# Fitting an antibody Fv to a Thermodesulfobium peptidase domain

How can antibody loops cover hydrophobic side chains on a protein's strands while accommodating the charged loops beside them? That is the problem posed by this peptidase S24 and S26 domain protein from Thermodesulfobium.

Target: MQRTGFPSPARNYEKLDLDFNKLLIDSPSSTFFFKTKRDYKELGLKNGDIIIVDRSKNPKKSVLSVVLLDGRLTIKDTSDIKPETEIFGKITYVIRKL

Starting Fv: VH: QVQLQQSGAEVKKPGESLKISCEASGYISEDDWIGWVRQMPGKGLEWMGIILPDDSLTRYSPPFQGQVTITADRSITTAYLEWSSLKASDTAMYYCARREINTSYGKWDPWGQGTLVTVSS VL: DIQMTQSPDSLAVSLGERATINCESSQTLSINMFGVNPLAWYQQKPGQPPKLLISWTLELASGVPDRFSGSGSGTSFTLTISSLQAEDVAVYYCQQIYSRPRTFGQGTRLEIK

Co-folded model of the target and the binder:
């Protein structure tokens, strides 16, 4: 049972008021991080992307969600509706290491 | 705010056809799922199947595949559960329920009030 | 199919006391690395349709009093009513939403002692 936000990378040299936890996480208790294990080309995601998922947010507007399908989590556009789909949470950010 | 109103109780004989309805009132998205649940007398709940009324896309739980037909009429926001030939074992309470699409919880709410179907000779 | 078995089949609890209902699945409902499992609890009062109480093991549905709570993981799950009220007399069902068909437990009847 581990929830993680990124520690702030702020150092003396940055002088920017940038805190990834504040920037990326609205509701820490409902926020999850996943690493993709394949490409989702039609959704613009690549293997190794980090996705941030917020279970407290309503994914009604055209967005990506993590869904549960027969014991497996996967990613769907919310417009791709199927009866067997259980919504886990809304994807709020994608982080890609270049 | 959404309410589901089911058709009234039915008393039927084996071999007869039956179509019961579940009408949604209030705002319901054409993307919301409607599902049907059977509760046999003195027994628990069994999901029968679900439909997305906009696309008439249906999924049945295996025991009910080929035993009933679930349909919908999007123009009046109504889903239907239909038997072509009733059996005495179809005697049960039947509930419909709505699942709001794109909720993060996969929640079925609200439920209809139930339709009692009695099949006896 | 995943079988869901509740215990006890019925119980009687005094007003204001704690009630505990257990639910066991025939296979794990764990999804790797999550603190929650896809398990729901429903309440059905006499003559009424079922009402969702808890989803994803521990998440209270809107309008559900906080005396209701859920816990568990893997194959073992619990619904707890911390201080029983007269209005809580009902049959309680667990349901797995891990895979199709989404099966219910057989129900637990809760009564006032």
């Amino acid at each position: 049972m581990q929830r993680t936000g990124f520690p702030s990378p702020a150092r003396n040299y940055e002088k920017l008021d940038l805190d990834f936890n504040k920037l990326l996480i609205d509701s820490p208790s409902s926020t999850f991080f996943f690493k993709t294990k394949r490409d989702y080309k039609e959704l613009g995601l690549k293997n190794g992307d980090i996705i941030i998922v917020d279970r407290s947010k309503n994914p009604k507007k055209s967005v990506l969600s993590v869904v549960l399908l027969d014991g497996r989590l996967t990613i769907k556009d919310t417009s791709d509706i199927k009866p067997e789909t259980e919504i886990f949470g809304k994807i709020t950010y994608v982080i890609r290491k270049l | 705010q959404v309410q589901l109103q089911q058709s009234g109780a039915e008393v039927k004989k084996p071999g007869e056809s039956l179509k019961i309805s579940c009408e949604a009132s209030g705002y319901i998205s054409e993307d919301d799922w409607i599902g049907w649940v059977r509760q046999m007398p003195g027994k628990g709940l069994e999901w029968m199947g679900i439909i997305l009324p906009d696309d008439s896309l249906t999924r049945y739980s295996p025991p009910f595949q080929g035993q009933v037909t679930i349909t919908a009429d999007r123009s009046i926001t109504t889903a239907y559960l239909e038997w072509s030939s009733l059996k005495a074992s179809d005697t049960a309470m039947y509930y419909c329920a709505r699942r709001e699409i794109n909720t993060s919880y996969g929640k079925w709410d609200p439920w209809g009030q139930g339709t009692l179907v009695t099949v006896s000779s | 199919d995943i079988q869901m078995t509740q215990s006890p089949d019925s119980l009687a609890v005094s007003l204001g006391e704690r009630a505990t209902i257990n639910c066991e699945s025939s296979q794990t409902l764990s999804i790797n690395m999550f603190g929650v499992n896809p398990l729901a609890w429903y309440q059905q009062k006499p003559g009424q349709p079922p009402k969702l109480l808890i989803s994803w093991t521990l998440e209270l549905a809107s309008g559900v009093p906080d005396r209701f709570s859920g816990s568990g993981s893997g194959t073992s799950f619990t619904l707890t009513i911390s201080s029983l009220q007269a209005e809580d007399v009902a049959v309680y069902y667990c349901q797995q939403i891990y895979s199709r068909p989404r099966t219910f437990g057989q129900g637990t009847r809760l009564e006032i002692k």

All structures and binding outcomes here are computed, not measured. Binder residues are marked VH or VL and numbered sequentially along each chain; unmarked residues are the target's. The starting Fv has no reliable pose.

## VH T103V + VL Y98V + VL R102K

Q: These CDR-H3 and CDR-L3 positions have no known contacts yet. Would dropping this design mean missing a better predicted binder?

A: No, predicted binding declines. The pose stays uncertain, so contacts cannot say why.

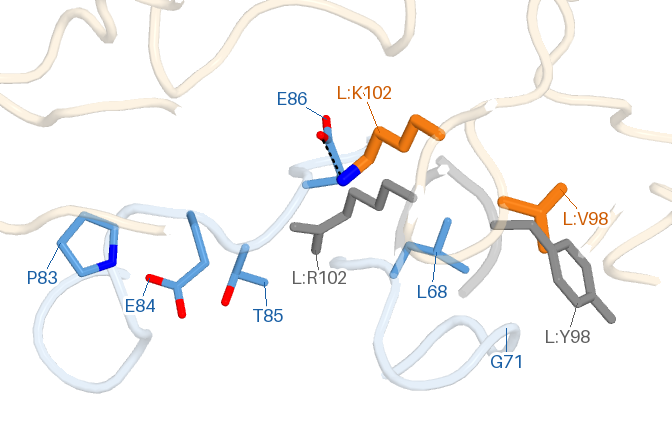
VL R102K + VL Y98V near Gly71 and Glu86, with old side chains gray, new ones orange and target residues blue. Each close-up shows one of several predicted models, with close polar atoms joined by dashes; a bond that most other predictions lack is treated as absent in the text.

## VH S104M + VL V36F + VL Y98P

Q: Again the old contacts are unknown. Is this a worse predicted binder than the start?

A: Yes, it is worse, with no dependable pose to explain it.

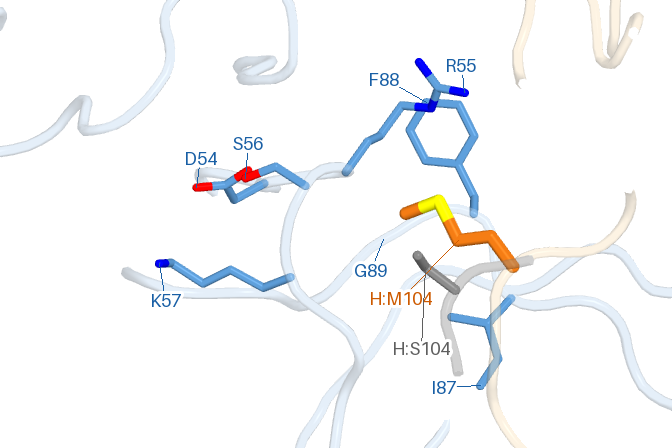
VH S104M near Arg55, Ile87 and Phe88.

## VH N102Y + VH S104T + VL I97F

Q: Three CDR3 side chains, their contacts also unknown, grow larger. Is this variant predicted to bind more strongly?

A: Yes, far more strongly, and it becomes the best design so far. VH Tyr102 lies against Lys61 and Thr78. VH Thr104 hydrogen-bonds with Arg55 and touches Phe88, while VL Phe97 meets Glu86. Added packing and hydrogen bonds probably settle the pose together.

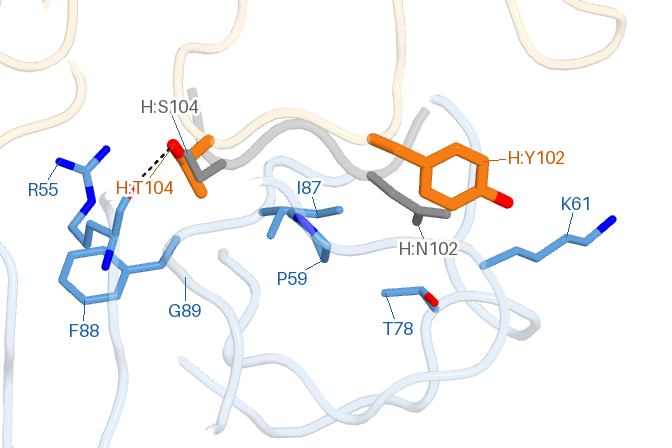
VH S104T + VH N102Y with Arg55, Lys61, Thr78 and Phe88.

## VH W33D + VH R99D + VH T103Y + VL N32V

Q: VH Trp33 rests on Pro83; VH Arg99 pairs with Glu86 and bonds to Thr85's backbone. VH Thr103 and VL Asn32 only graze the target. Do these mutations make a weaker predicted binder?

A: Yes, much weaker, and the pose becomes unreliable. One plausible cause is VH Asp99, which would repel Glu86.

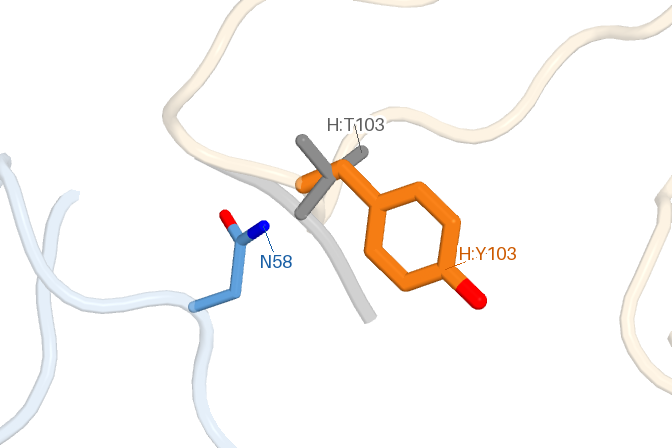
VH T103Y near Asn58, laid onto the earlier pose.

## VH W33L + VL M33V

Q: VH Trp33 in CDR-H1 touches Pro83, while VL Met33 in CDR-L1 has no steady partner. True or false: this pair would boost predicted affinity.

A: True, and both are kept. VH Leu33 still touches Pro83, and VL Val33 remains unpartnered. VH Ile50 and VH Arg59 now reach Glu84, though VL Tyr98 loses a backbone bond to Gly71. Smaller side chains may let CDR-H2 approach.

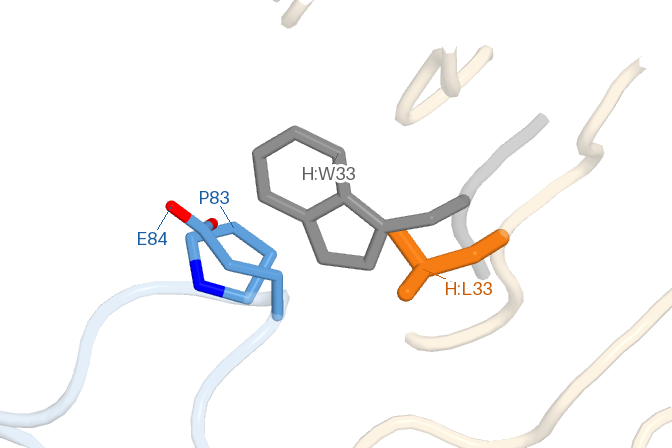
VH W33L beside Pro83 and Glu84.

## VH L52I + VH I101D

Q: VH Leu52 and VH Ile101 both contact Pro83. What do these mutations do to the modelled strength of the complex?

A: They weaken it greatly, leaving no trustworthy pose. Aspartate probably suits this nonpolar ring poorly, though the branching of VH Ile52 could also matter.

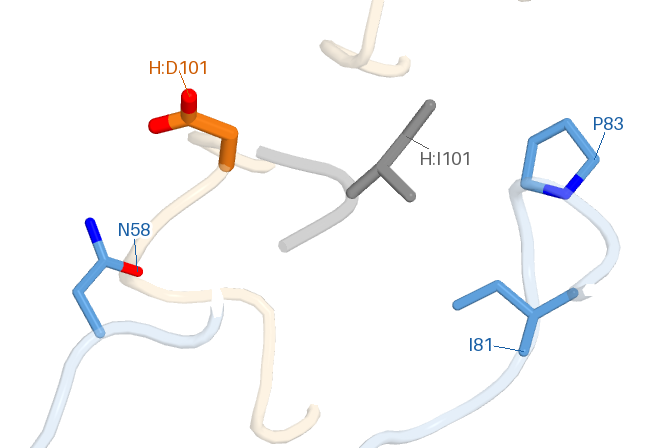
VH I101D near Ile81 and Pro83, laid onto the earlier pose.

## VH R99K + VL V36I + VL R100S

Q: VH Arg99 engages Glu86 and Thr85, VL Val36 touches Phe32, Arg55 and Phe88, and VL Arg100 brushes Glu84. Would skipping this design forfeit a better predicted binder?

A: Yes, and all three carry forward. VH Lys99 keeps the salt bridge without the Thr85 bond; both VL positions keep their partners. VH Tyr102 gains a bond to Thr78's backbone, and VH Arg59 moves from like-charged Lys82 toward Pro83. These adjustments may explain the gain.

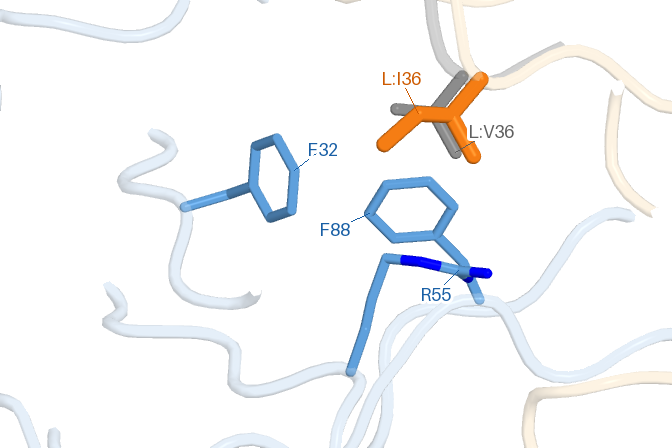
VL V36I with Phe32, Arg55 and Phe88.

## VH L57D + VH T103D

Q: VH Leu57 touches Pro83, and VH Thr103 hydrogen-bonds to Asn58. Is predicted binding worse than for the best design so far?

A: No, about the same, and neither is adopted here. VH Asp57 still meets Pro83. VH Asp103 loses the Asn58 bond, but VH Thr104 takes it over, perhaps compensating.

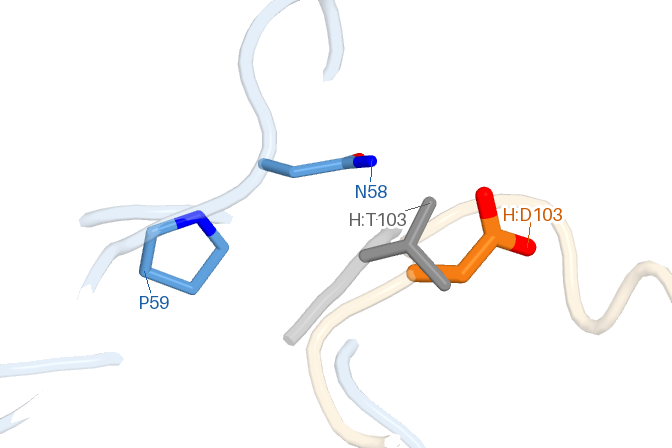
VH T103D beside Asn58 and Pro59.

## VH Y102L + VL N32Y + VL W56V + VL Y98R

Q: VH Tyr102 holds Lys61 and Thr78, VL Asn32 skims Phe88, VL Trp56 covers Glu86 and Phe88, and VL Tyr98 bonds to Gly71. Is stronger binding predicted?

A: No, it appears weaker. VH Leu102 keeps the packing but loses the Thr78 hydrogen bond, and VL Val56 only grazes Arg55. VL Tyr32 finds no steady partner; VL Arg98 preserves the Gly71 bonds. Losing the aromatics at VH 102 and VL 56 is a likely cost.

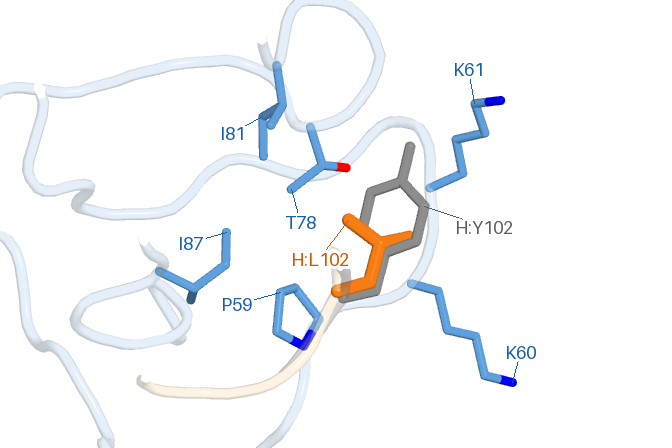
VH Y102L with Lys61 and Thr78.

## VH D31T + VL I36E + VL F97G + VL R102I

Q: VH Asp31 brushes Lys61, and VL Ile36 touches Phe32, Arg55 and Phe88. VL Phe97 and VL Arg102 engage Glu86. Is the mutant a weaker binder in the model?

A: Yes, by far, with no credible pose. Placing a charge against phenylalanines and removing two Glu86 partners could each be costly.

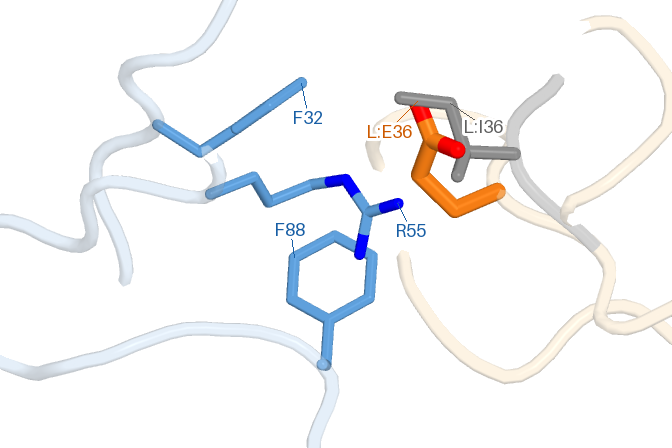
VL I36E near Phe32, Arg55 and Phe88, laid onto the earlier pose.

## VL P38V + VL F97L + VL Y98F

Q: The old residues contact Leu68, Glu86 and Gly71, respectively. True or false: predicted affinity rises.

A: False; it falls sharply. VL Val38 retains Leu68, but VL Leu97 scarcely reaches Glu86 and VL Phe98 loses the Gly71 hydrogen bonds. VH Tyr102's Thr78 bond also goes, suggesting the loosening spreads across both chains.

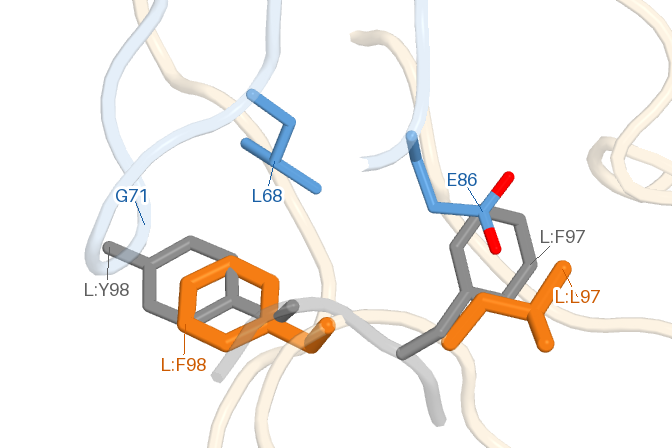
VL Y98F + VL F97L with Leu68, Gly71 and Glu86.

## VH Y102N + VH T103L

Q: VH Tyr102 lies on Lys61 and bonds to Thr78; VH Thr103 bonds to Asn58. What happens to the complex's computed strength?

A: It drops. VH Asn102 makes only glancing contacts, and VH Leu103 touches Asn58 without bonding. Less packing and two lost hydrogen bonds probably outweigh a new salt bridge from VH Asp31 to Lys61.

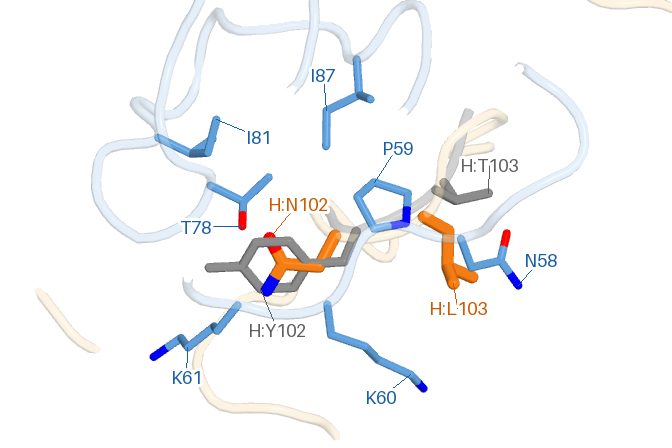
VH Y102N + VH T103L with Asn58, Lys61 and Thr78.

## VH L57V + VL F34Y + VL W56F

Q: VH Leu57 meets Pro83, VL Phe34 meets the target's Phe32 and Phe34, and VL Trp56 covers Glu86 and Phe88. Would discarding this design lose a better predicted binder?

A: No, modelled binding declines. VH Val57 keeps Pro83, and VL Tyr34 adds a bond to Phe33's backbone. However, VL Phe56 contacts only Arg55, and VL Ile36 leaves Phe32 and Arg55. Poorer coverage of the aromatic patch may be responsible.

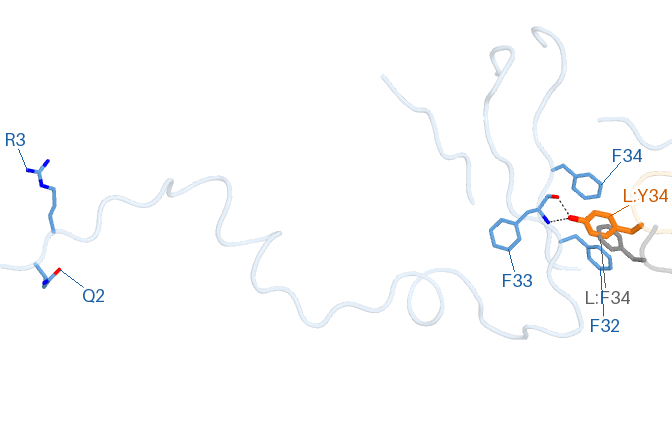
VL F34Y with the target's Phe32, Phe33 and Phe34.

## VH D32F + VH L57D + VH T103D + VL F34E

Q: VH Asp32 has no steady contact, VH Leu57 touches Pro83, VH Thr103 bonds to Asn58, and VL Phe34 meets two phenylalanines. Is predicted binding worse than for the best design so far?

A: No, it is better, and all four are kept. VH Asp57 retains Pro83, VH Thr104 again takes over the Asn58 bond, and VH Tyr102 adds Pro59. The two aspartates were neutral earlier, which points to VH Phe32, VL Glu34 or the combination. Neither of those residues steadily touches the target, so contacts leave the gain largely unexplained.

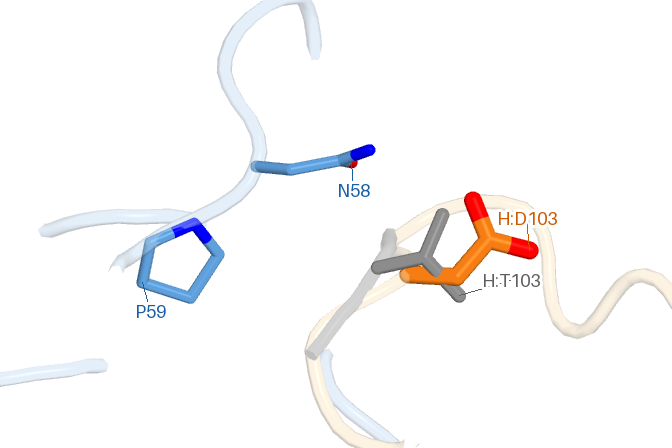
VH T103D next to Asn58 and Pro59.

## VH D55N + VH I101P + VL Y98F

Q: VH Asp55 has no steady partner, VH Ile101 touches Ile81, and VL Tyr98 hydrogen-bonds to Gly71. Is this variant expected to bind more strongly?

A: No, more weakly. VH Asn55 stays unpartnered, VH Pro101 shifts to Pro83, and three CDR-H2 residues lose that proline. VL Phe98 keeps the backbone-to-backbone bond but loses the other Gly71 bond, consistent with a role for the tyrosine hydroxyl.

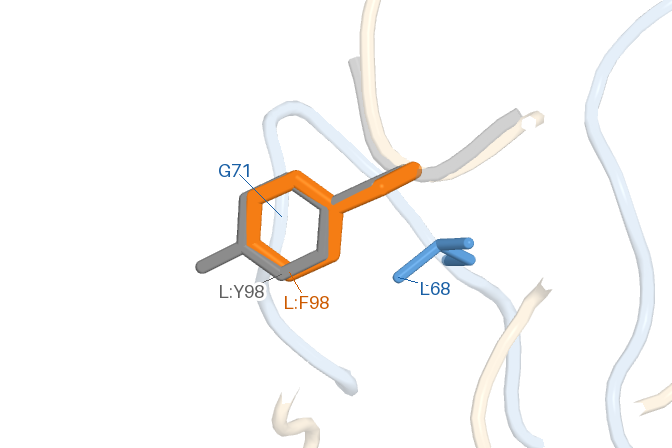
VL Y98F with Leu68 and Gly71.

## What this target wants

The best design overall is the one completed by VH D32F + VH L57D + VH T103D + VL F34E. It has a confident pose and is predicted to bind far better than the start.

Final Fv: VH: QVQLQQSGAEVKKPGESLKISCEASGYISEDFLIGWVRQMPGKGLEWMGIILPDDSDTRYSPPFQGQVTITADRSITTAYLEWSSLKASDTAMYYCARKEIYDTYGKWDPWGQGTLVTVSS VL: DIQMTQSPDSLAVSLGERATINCESSQTLSINVEGINPLAWYQQKPGQPPKLLISWTLELASGVPDRFSGSGSGTSFTLTISSLQAEDVAVYYCQQFYSSPRTFGQGTRLEIK

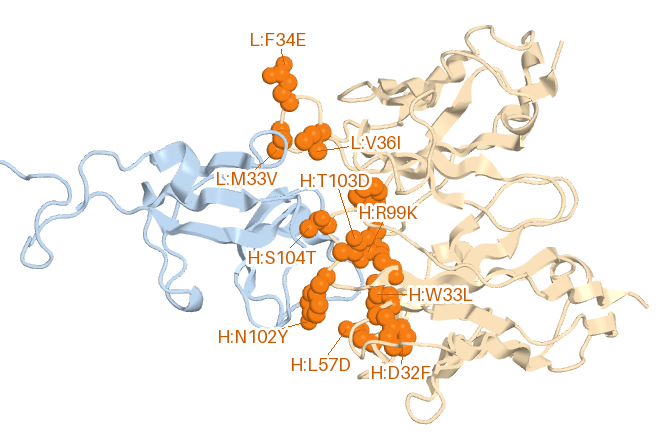
The final complex, target pale blue and binder pale orange, with side chains that differ from the start as orange spheres.

The predictions favor nonpolar coverage of Phe32, Phe34, Leu68, Leu73 and Phe88, supplied by VL Ile31, Val33, Ile36, Pro38 and Trp56. Ile81 and Pro83 take aliphatic partners in VH Ile101, Leu33 and Ile50, although VH 57 tolerates aspartate.

They also favor matched charges: VH Lys99 and VL Arg102 at Glu86, with aromatic VL Phe97 alongside; VH Arg59 at Glu84; and VL Glu59 at Arg55. Hydroxyl-bearing residues suit the loops, with VH Tyr102 bonding to Thr78, VH Thr104 to Arg55 and Asn58, and VL Tyr98 to Gly71.

The predictions argue against acids at VH 99, VH 101 or VL 36, and against replacing the aromatics at VH 102 or VL 56, 97 and 98. Every design changed several residues, so these preferences remain inferences.